The target is the HTH-type transcriptional repressor YtrA, from the Terrabacteria group.

Target sequence: MNIIISNSSQEPIYEQIYKQIKNSIIMGEIKTGELLPSIRNLARELQISVITSKRAYEELERDGFIETVPGRGSYVSEQSAEMLKEKRMRMVEEKLFEIVSDSKMLGISLAELHQMLDLIFGEE

Starting nanobody, numbered sequentially along the chain: QVQLQESGGGLVQAGGSLRLSCAASERDDDIDFMGWFRQGPGKEREFAAAIEWINGFTYYADSVKGRFTISRDNDKNTVYLQMNSLKPDDTAVYYCAAIELDENNDDVEYFPYAYWGQGTQVTVSS

A model of the two together, with the target as the first chain:
């Protein structure tokens, strides 16, 4: 899990952590049922207060992305599987929108996009 | 169980300095904060200072900011409170406290500290 903290950002650090973990869950980089680092290990790794890591996890739990079991840790919530699937589909759609927009600016045709997609989807 | 033992209290003239120590009987890896509270004659117990164990972030009450410095020695499971420019109003029993964070907590001074020392008297004479 790669979290990058910007001290020059206008966003509070806990909100930066929240958004990056949420996006990792939605993109499937962290899978349903997967164990997250403890709030203490996250704080140590990022060199932030444990209050900040705890706040980020509380917000993720409040929004249904993770569940915390006392004594066992925090893990990606299984009860949000349908919500995660829907959010992943929306992210795919947003990326396609950006690709199409850029392609039109470059003069790339729909037929050329189809050829690119066929290659990428059937290939590595 | 963690047991906390304070030391370093005593009598000092105004403007003087004292250093308090608080040793934990054993270090639990889950203790997140250690700090100092004080209770003056006829007053309620109030927050003075705290330190986060993992990364060393420090927190001070406004009344002691700039005069008191909290620090830690990870190897000895000990926190210190260096008190400079002492005033008669600093006269109090100073209590060491510690907490493991496990629930939503707002501010360091309002944490539900679970472990407390017996206190050490600091008296500042005019």
């Amino acid at each position: 899990m790669n979290i990058i903290i910007s001290n020059s950002s206008q966003e509070p650090i806990y909100e930066q952590i929240y958004k990056q973990i949420k996006n990792s869950i939605i993109m499937g980089e962290i899978k349903t049922g997967e164990l997250l680092p403890s709030i203490r290990n996250l704080a140590r790794e990022l060199q932030i207060s444990v209050i900040t890591s705890k706040r980020a996890y509380e917000e993720l739990e409040r929004d249904g992305f993770i569940e915390t079991v006392p004594g066992r840790g925090s893990y990606v919530s299984e009860q949000s599987a349908e919500m995660l699937k829907e959010k992943r589909m929306r992210m795919v759609e947003e990326k396609l929108f950006e690709i199409v927009s850029d392609s039109k600016m470059l003069g790339i045709s729909l037929a050329e996009l189809h050829q690119m997609l066929d290659l990428i989807f059937g290939e590595e | 169980q963690v047991q906390l033992q304070e030391s370093g209290g005593g009598l000092v003239q105004a403007g003087g300095s004292l250093r308090l120590s608080c040793a934990a009987s054993e270090r639990d890896d889950d203790i997140d904060f250690m700090g100092w509270f004080r209770q003056g004659p006829g007053k309620e117990r109030e927050f003075a200072a705290a330190i986060e164990w993992i990364n060393g972030f420090t927190y001070y009450a406004d009344s002691v900011k700039g005069r008191f410095t909290i620090s830690r020695d990870n190897d000895k499971n000990t926190v210190y409170l260096q008190m400079n420019s002492l005033k008669p109003d600093d006269t109090a029993v100073y209590y060491c406290a510690a907490i493991e964070l496990d629930e939503n907590n707002d501010d360091v001074e309002y944490f539900p500290y679970a472990y407390w020392g017996q206190g050490t008297q600091v008296t500042v004479s005019s």

All structures and binding outcomes here are computed predictions, not measurements.

## Mutant 1: F33I

F33I is favored by the calculation over the starting design and becomes the current lead. At this CDR1 position, both the old aromatic ring and the new branched side chain rest against target Ile51. The contact changes lie elsewhere: binder Tyr59 gains a hydrogen bond to target Ser49 and contact with Ile51, while binder Asn55 loses contact with target Gln47. The smaller residue may let CDR2 settle differently.

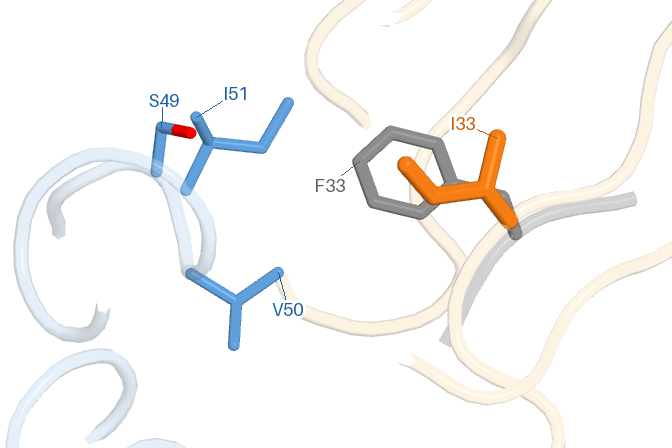
F33I beside target Ser49, Val50 and Ile51, with the old side chain gray, the new one orange and the target's residues blue. Throughout, dashed lines are the polar contacts of just the one model drawn; some don't hold up in repeat predictions, and the text doesn't count them.

## Mutant 2: D102W

The calculation disfavors D102W, so the current lead stands. In CDR3, aspartate only grazes target Lys54, and the much larger tryptophan does no more. Losing a negative charge near lysine may matter, but the contacts give no clear explanation.

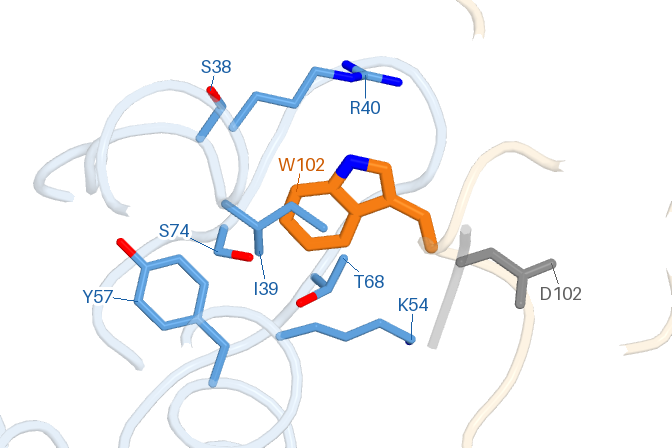
D102W with nearby target residues, including Ile39, Lys54 and Tyr57.

## Mutant 3: F57Y/L101M

F57Y/L101M is disfavored and set aside. In the current lead, CDR2 Phe57 lies against target Ile48 and Ser49, and CDR3 Leu101 against target Val50 and Lys54. The mutant cannot be placed reliably on the target, so its contacts are unknown. The added hydroxyl, the more flexible methionine or both could disturb the fit.

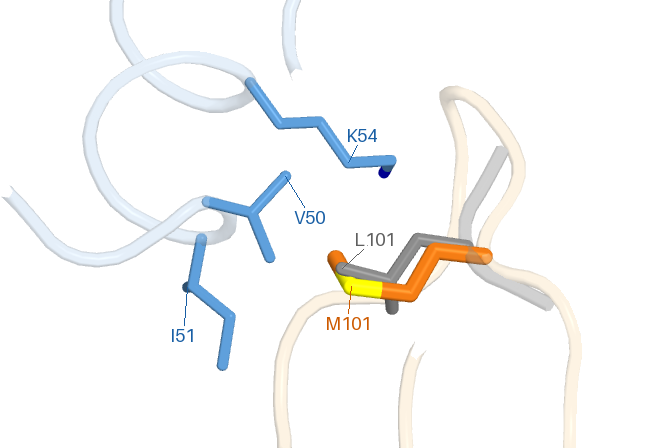
L101M with target Val50, Ile51 and Lys54.

## Mutant 4: F57G/E103D

The pair F57G/E103D is strongly disfavored and is not kept. Glycine removes the ring that covers target Ile48 and Ser49, while aspartate shortens a CDR3 side chain that only brushes target Lys54, Glu58 and Thr68. No dependable binding geometry emerges. The missing ring is a plausible cause, although this mutant cannot separate the two effects.

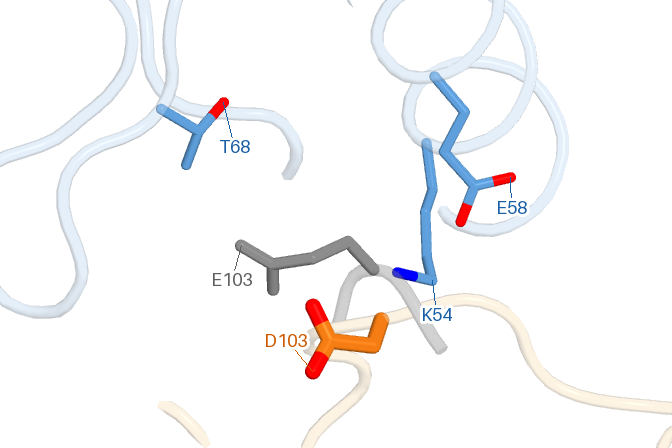
E103D with target Lys54, Glu58 and Thr68.

## Mutant 5: I54Q/N105K

I54Q/N105K is heavily disfavored, leaving the current lead in place. CDR2 Ile54 normally sits against target Arg40 and Arg44, and CDR3 Asn105 lightly touches target Lys54 and Glu58. The mutant's placement is uncertain. Glutamine may suit the arginines' hydrocarbon stems less well, and lysine brings positive charge toward a target lysine, but neither substitution can be blamed alone.

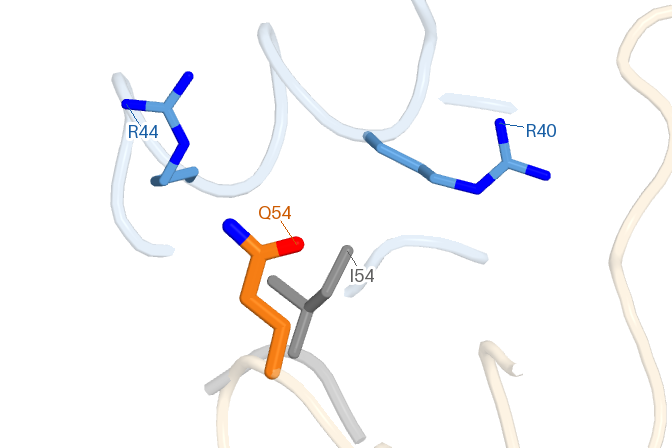
I54Q with target Arg40 and Arg44.

## Mutant 6: E103R

The calculation is indifferent to E103R, and the current lead is unchanged. Arginine keeps glutamate's glancing contact with target Lys54 and Glu58, though not Thr68, and binder Asn55 regains contact with target Gln47. Tolerance of a charge reversal suggests that this position is peripheral.

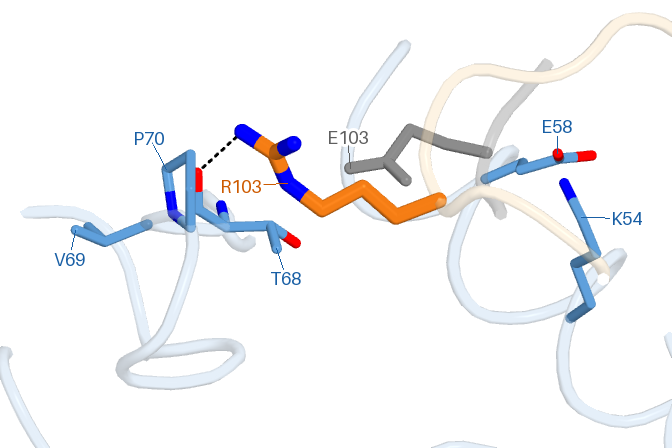
E103R with nearby target residues, including Lys54, Glu58 and Thr68.

## Mutant 7: E103N

E103N comes out about level with the current lead and is not adopted. The shorter, neutral asparagine gives up the faint contacts with target Lys54, Glu58 and Thr68 and finds no stable partner. Those contacts apparently contribute little.

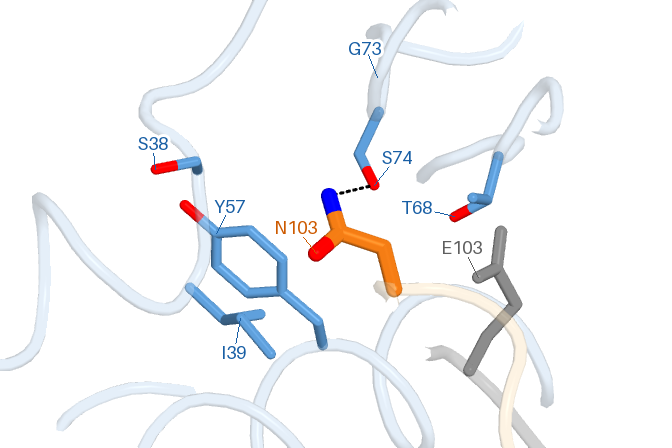
E103N, with the old binder overlaid on the new pose, near target residues including Ile39, Tyr57 and Thr68.

## Mutant 8: V108L

V108L is neither favored nor disfavored, so valine stays. The longer leucine turns a marginal CDR3 contact with target Ile51 into real packing. Added hydrophobic contact does not automatically improve predicted binding.

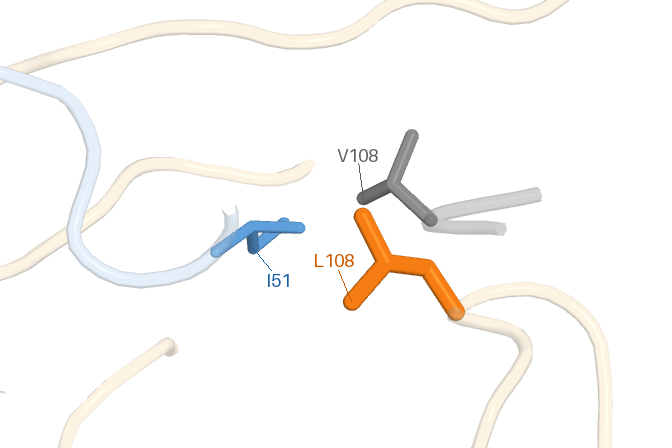
V108L with target Ile51.

## Mutant 9: I99A

The calculation favors I99A, which joins F33I in the current lead. Neither isoleucine nor alanine at this CDR3 position holds a lasting contact with the target. Elsewhere, binder Asn55, Leu101 and Asp106 gain contact with target Gln47, Ile39 and Ile51, respectively, while binder Ile33 leaves target Ile51. The effect seems indirect: trimming the side chain may give the loop room to rearrange.

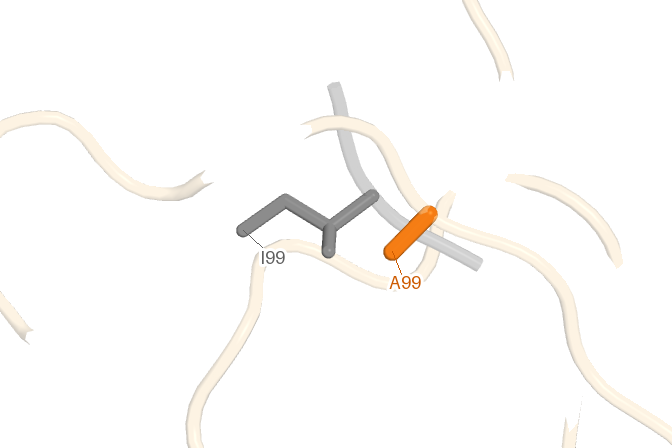
I99A, with no target residue close enough to draw.

## Mutant 10: F111G

F111G is sharply disfavored and is dropped. The CDR3 phenylalanine leans on target Ile51, whereas glycine makes no stable contact. Binder Asp106 also loses its contact with target Ile51 and its salt bridge to Lys54, and binder Leu101 trades target Ile39 for Ile51. The ring probably both covers a hydrophobic spot and braces the loop, which flexible glycine cannot do.

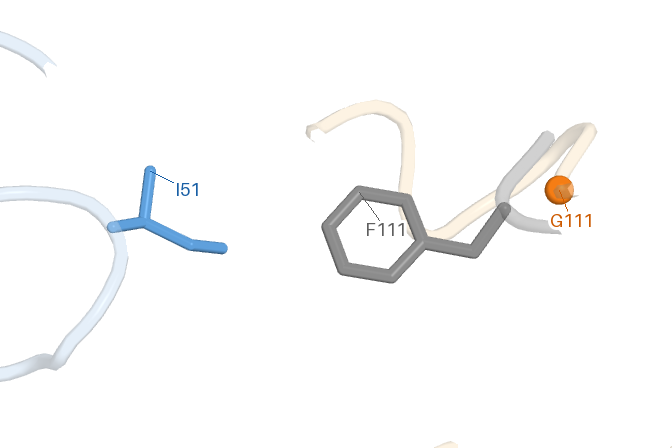
F111G with target Ile51.

## Mutant 11: L101F

L101F is disfavored by a wide margin, and leucine is retained. In the current lead, binder Leu101 nestles among target Ile39, Val50 and Lys54. With phenylalanine, no trustworthy arrangement of the complex is found. Both residues are hydrophobic, so the likely problem is the ring's size and rigid shape.

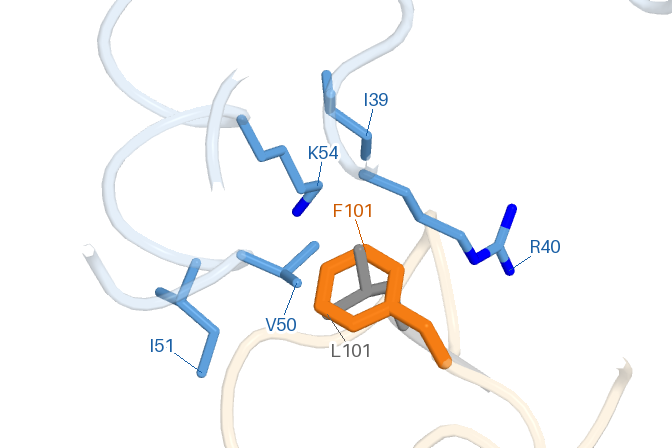
L101F with nearby target residues, including Ile39, Val50 and Lys54.

## Mutant 12: E103R/P112E

E103R/P112E is favored by the calculation, and both substitutions enter the current lead. Binder Glu103 skims target Lys54 and Glu58, and arginine skims only Glu58. Position 112, also in CDR3, has no persistent target contact before or after. However, binder Asn105 gains a backbone hydrogen bond to target Lys54, and binder Asp106 a salt bridge to target Arg55, while binder Leu101 loses target Ile39.

Replacing proline may free the loop to reshape. Still, E103R was neutral only in an earlier lead and P112E is not tested alone, so the gain belongs to the pair.

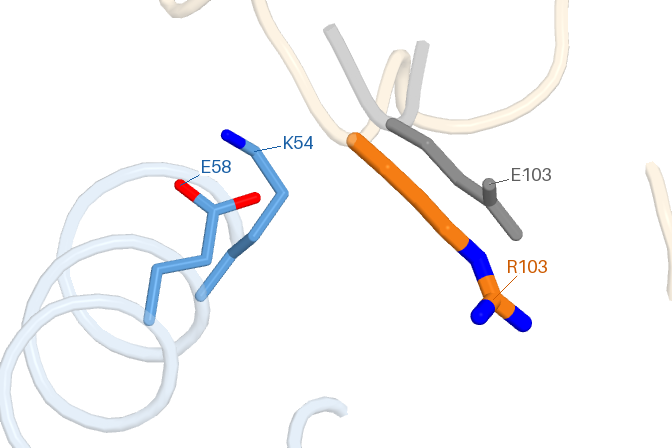
E103R with target Lys54 and Glu58.

## Mutant 13: A114S

A114S makes no appreciable difference to the calculation and is not carried forward. Neither side chain engages the target steadily, which fits a small added hydroxyl being tolerated in this part of CDR3.

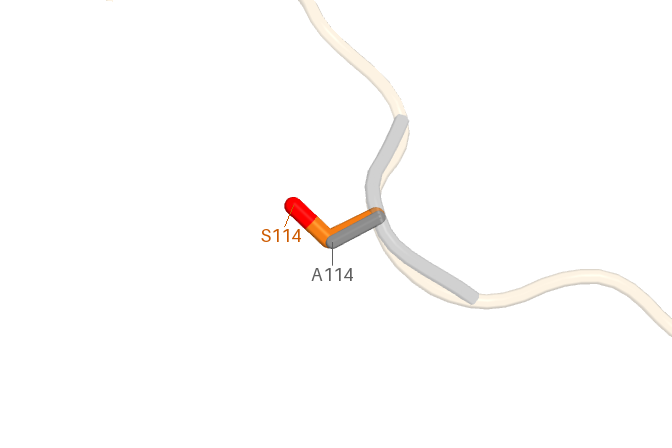
A114S, with no target residue near enough to show.

## Mutant 14: D32H/E52A

The calculation strongly disfavors D32H/E52A, so both acidic residues stay. CDR1 Asp32 forms a salt bridge with target Arg40. CDR2 Glu52 fits against target Ser49 and Val50, hydrogen bonding to the serine and to the valine's backbone. The mutant has no reliable modelled placement. Mostly neutral histidine is a poor partner for arginine, and alanine's side chain cannot accept hydrogen bonds, so either substitution could be costly.

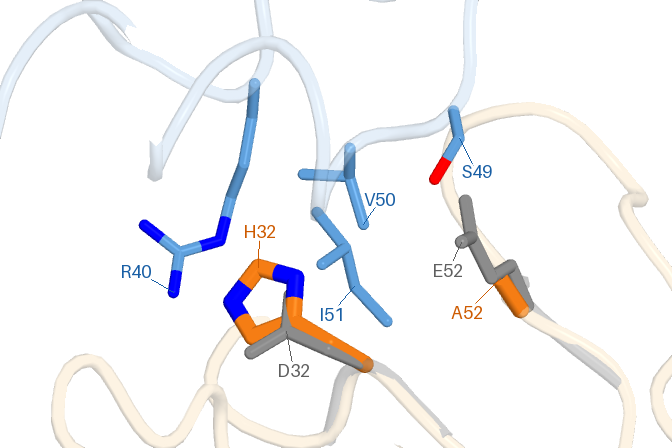
D32H/E52A, overlaid on the earlier design's pose, with target Arg40, Ser49, Val50 and Ile51.

## Mutant 15: Y110N

With Y110N the prediction is essentially unchanged, and the current lead holds. Neither tyrosine nor asparagine has a consistent target contact. Unlike its CDR3 neighbor Phe111, this aromatic residue appears dispensable.

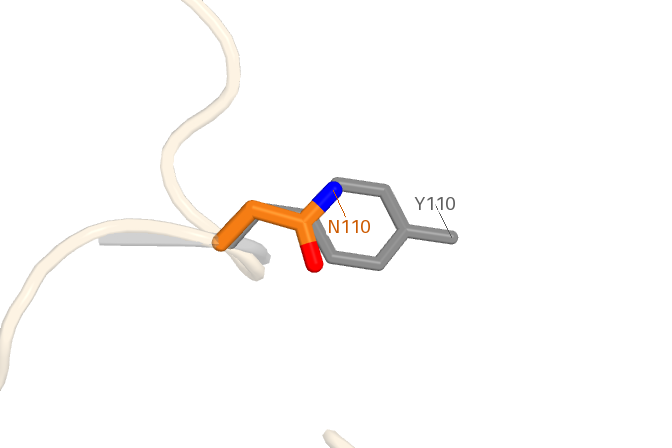
Y110N, with no target residue within drawing range.

## Mutant 16: F57Q

F57Q is strongly disfavored and is discarded. Glutamine keeps phenylalanine's contact with target Ser49 but loses Ile48. This single substitution suggests that the site needs a nonpolar ring against that isoleucine. The disfavored double mutants carrying glycine or the more polar tyrosine are consistent with that reading.

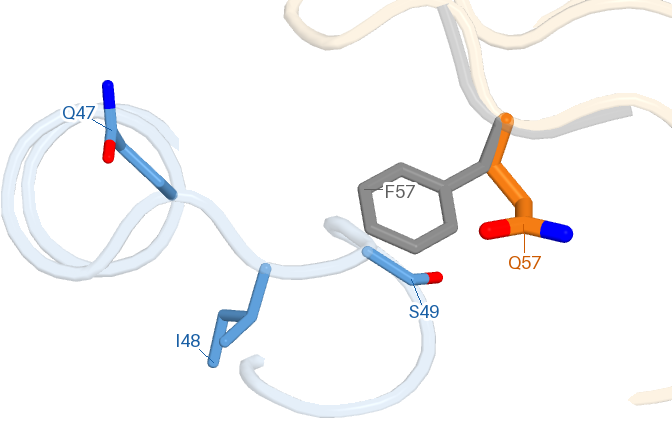
F57Q with target Gln47, Ile48 and Ser49.

## Mutant 17: I54F

The calculation heavily disfavors I54F, and isoleucine remains. Binder Ile54 spans target Arg40 and Arg44, but phenylalanine meets only Arg44. Binder Asn55 also loses its hydrogen bond to the backbone of target Ala43, and binder Asp106 its salt bridge to target Arg55. The ring may shift the whole binder. Together with the earlier glutamine double mutant, this suggests a preference for a compact aliphatic residue.

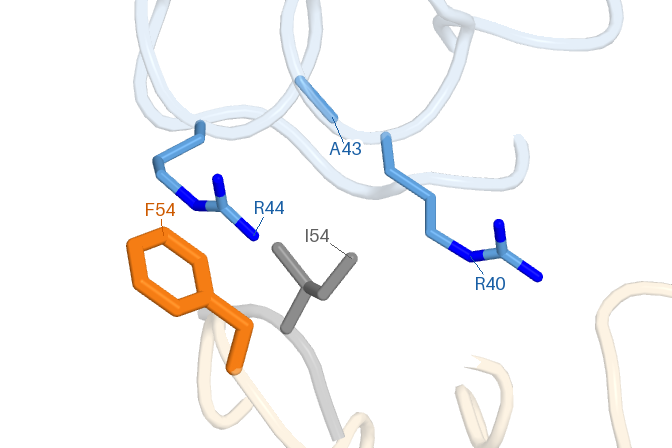
I54F with target Arg40, Ala43 and Arg44.

## Mutant 18: D106T

D106T is disfavored by a large margin and is not kept. CDR3 Asp106 lies against target Ile51 and Arg55 and forms salt bridges with Lys54 and Arg55. Threonine retains only the Ile51 contact. Attraction to the basic residues seems to outweigh any repulsion between aspartate and nearby target Glu58.

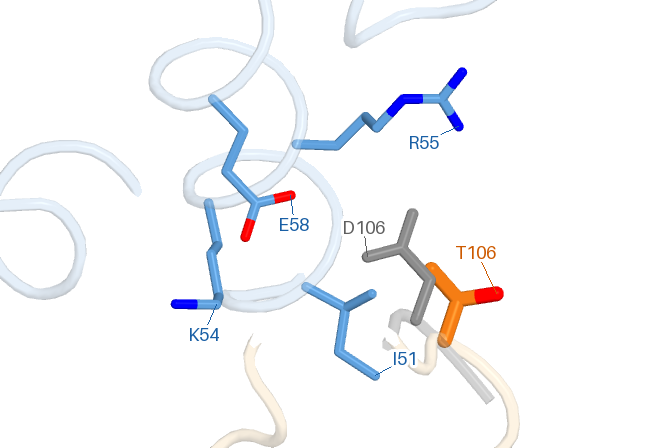
D106T with target Ile51, Lys54, Arg55 and Glu58.

## What the target wants from a binder

The best design overall is mutant 12, carrying F33I/I99A/E103R/P112E. The calculation favors it greatly over the start, and its interface is predicted with moderate confidence.

Final sequence: QVQLQESGGGLVQAGGSLRLSCAASERDDDIDIMGWFRQGPGKEREFAAAIEWINGFTYYADSVKGRFTISRDNDKNTVYLQMNSLKPDDTAVYYCAAAELDRNNDDVEYFEYAYWGQGTQVTVSS

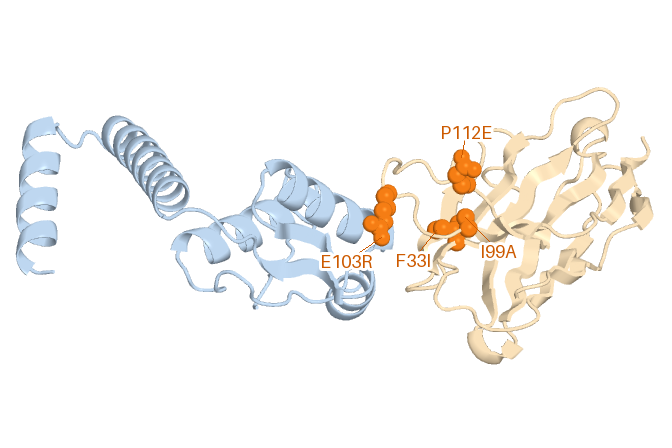
The final complex, with the target pale blue, the binder pale orange and side chains that differ from the start as orange spheres.

The predictions favor closely fitted nonpolar side chains: binder Ile54 against target Arg40 and Arg44, binder Phe57 against target Ile48, binder Leu101 against target Val50 and Lys54, and binder Phe111 against target Ile51. Positions 54 and 101 appear to need branched aliphatic residues, and positions 57 and 111 nonpolar rings.

They also favor an acid at binder position 106, facing target Lys54 and Arg55. Binder Asp32 and Glu52, tested only together, supply acids for target Arg40 and for Ser49 and the Val50 backbone. Binder Asn55 hydrogen bonds to the target backbone at Ala43 and Ile48, and binder Tyr59 to target Ser49, though neither is varied.

The predicted gains come from outside these anchors, through smaller residues at binder positions 33 and 99 and the paired change at 103 and 112, which may help other residues settle onto the target. The predictions argue against bulky aromatics at binder positions 54, 101 and 102, against removing the rings at 57 and 111, and against stripping away the acids that anchor the interface.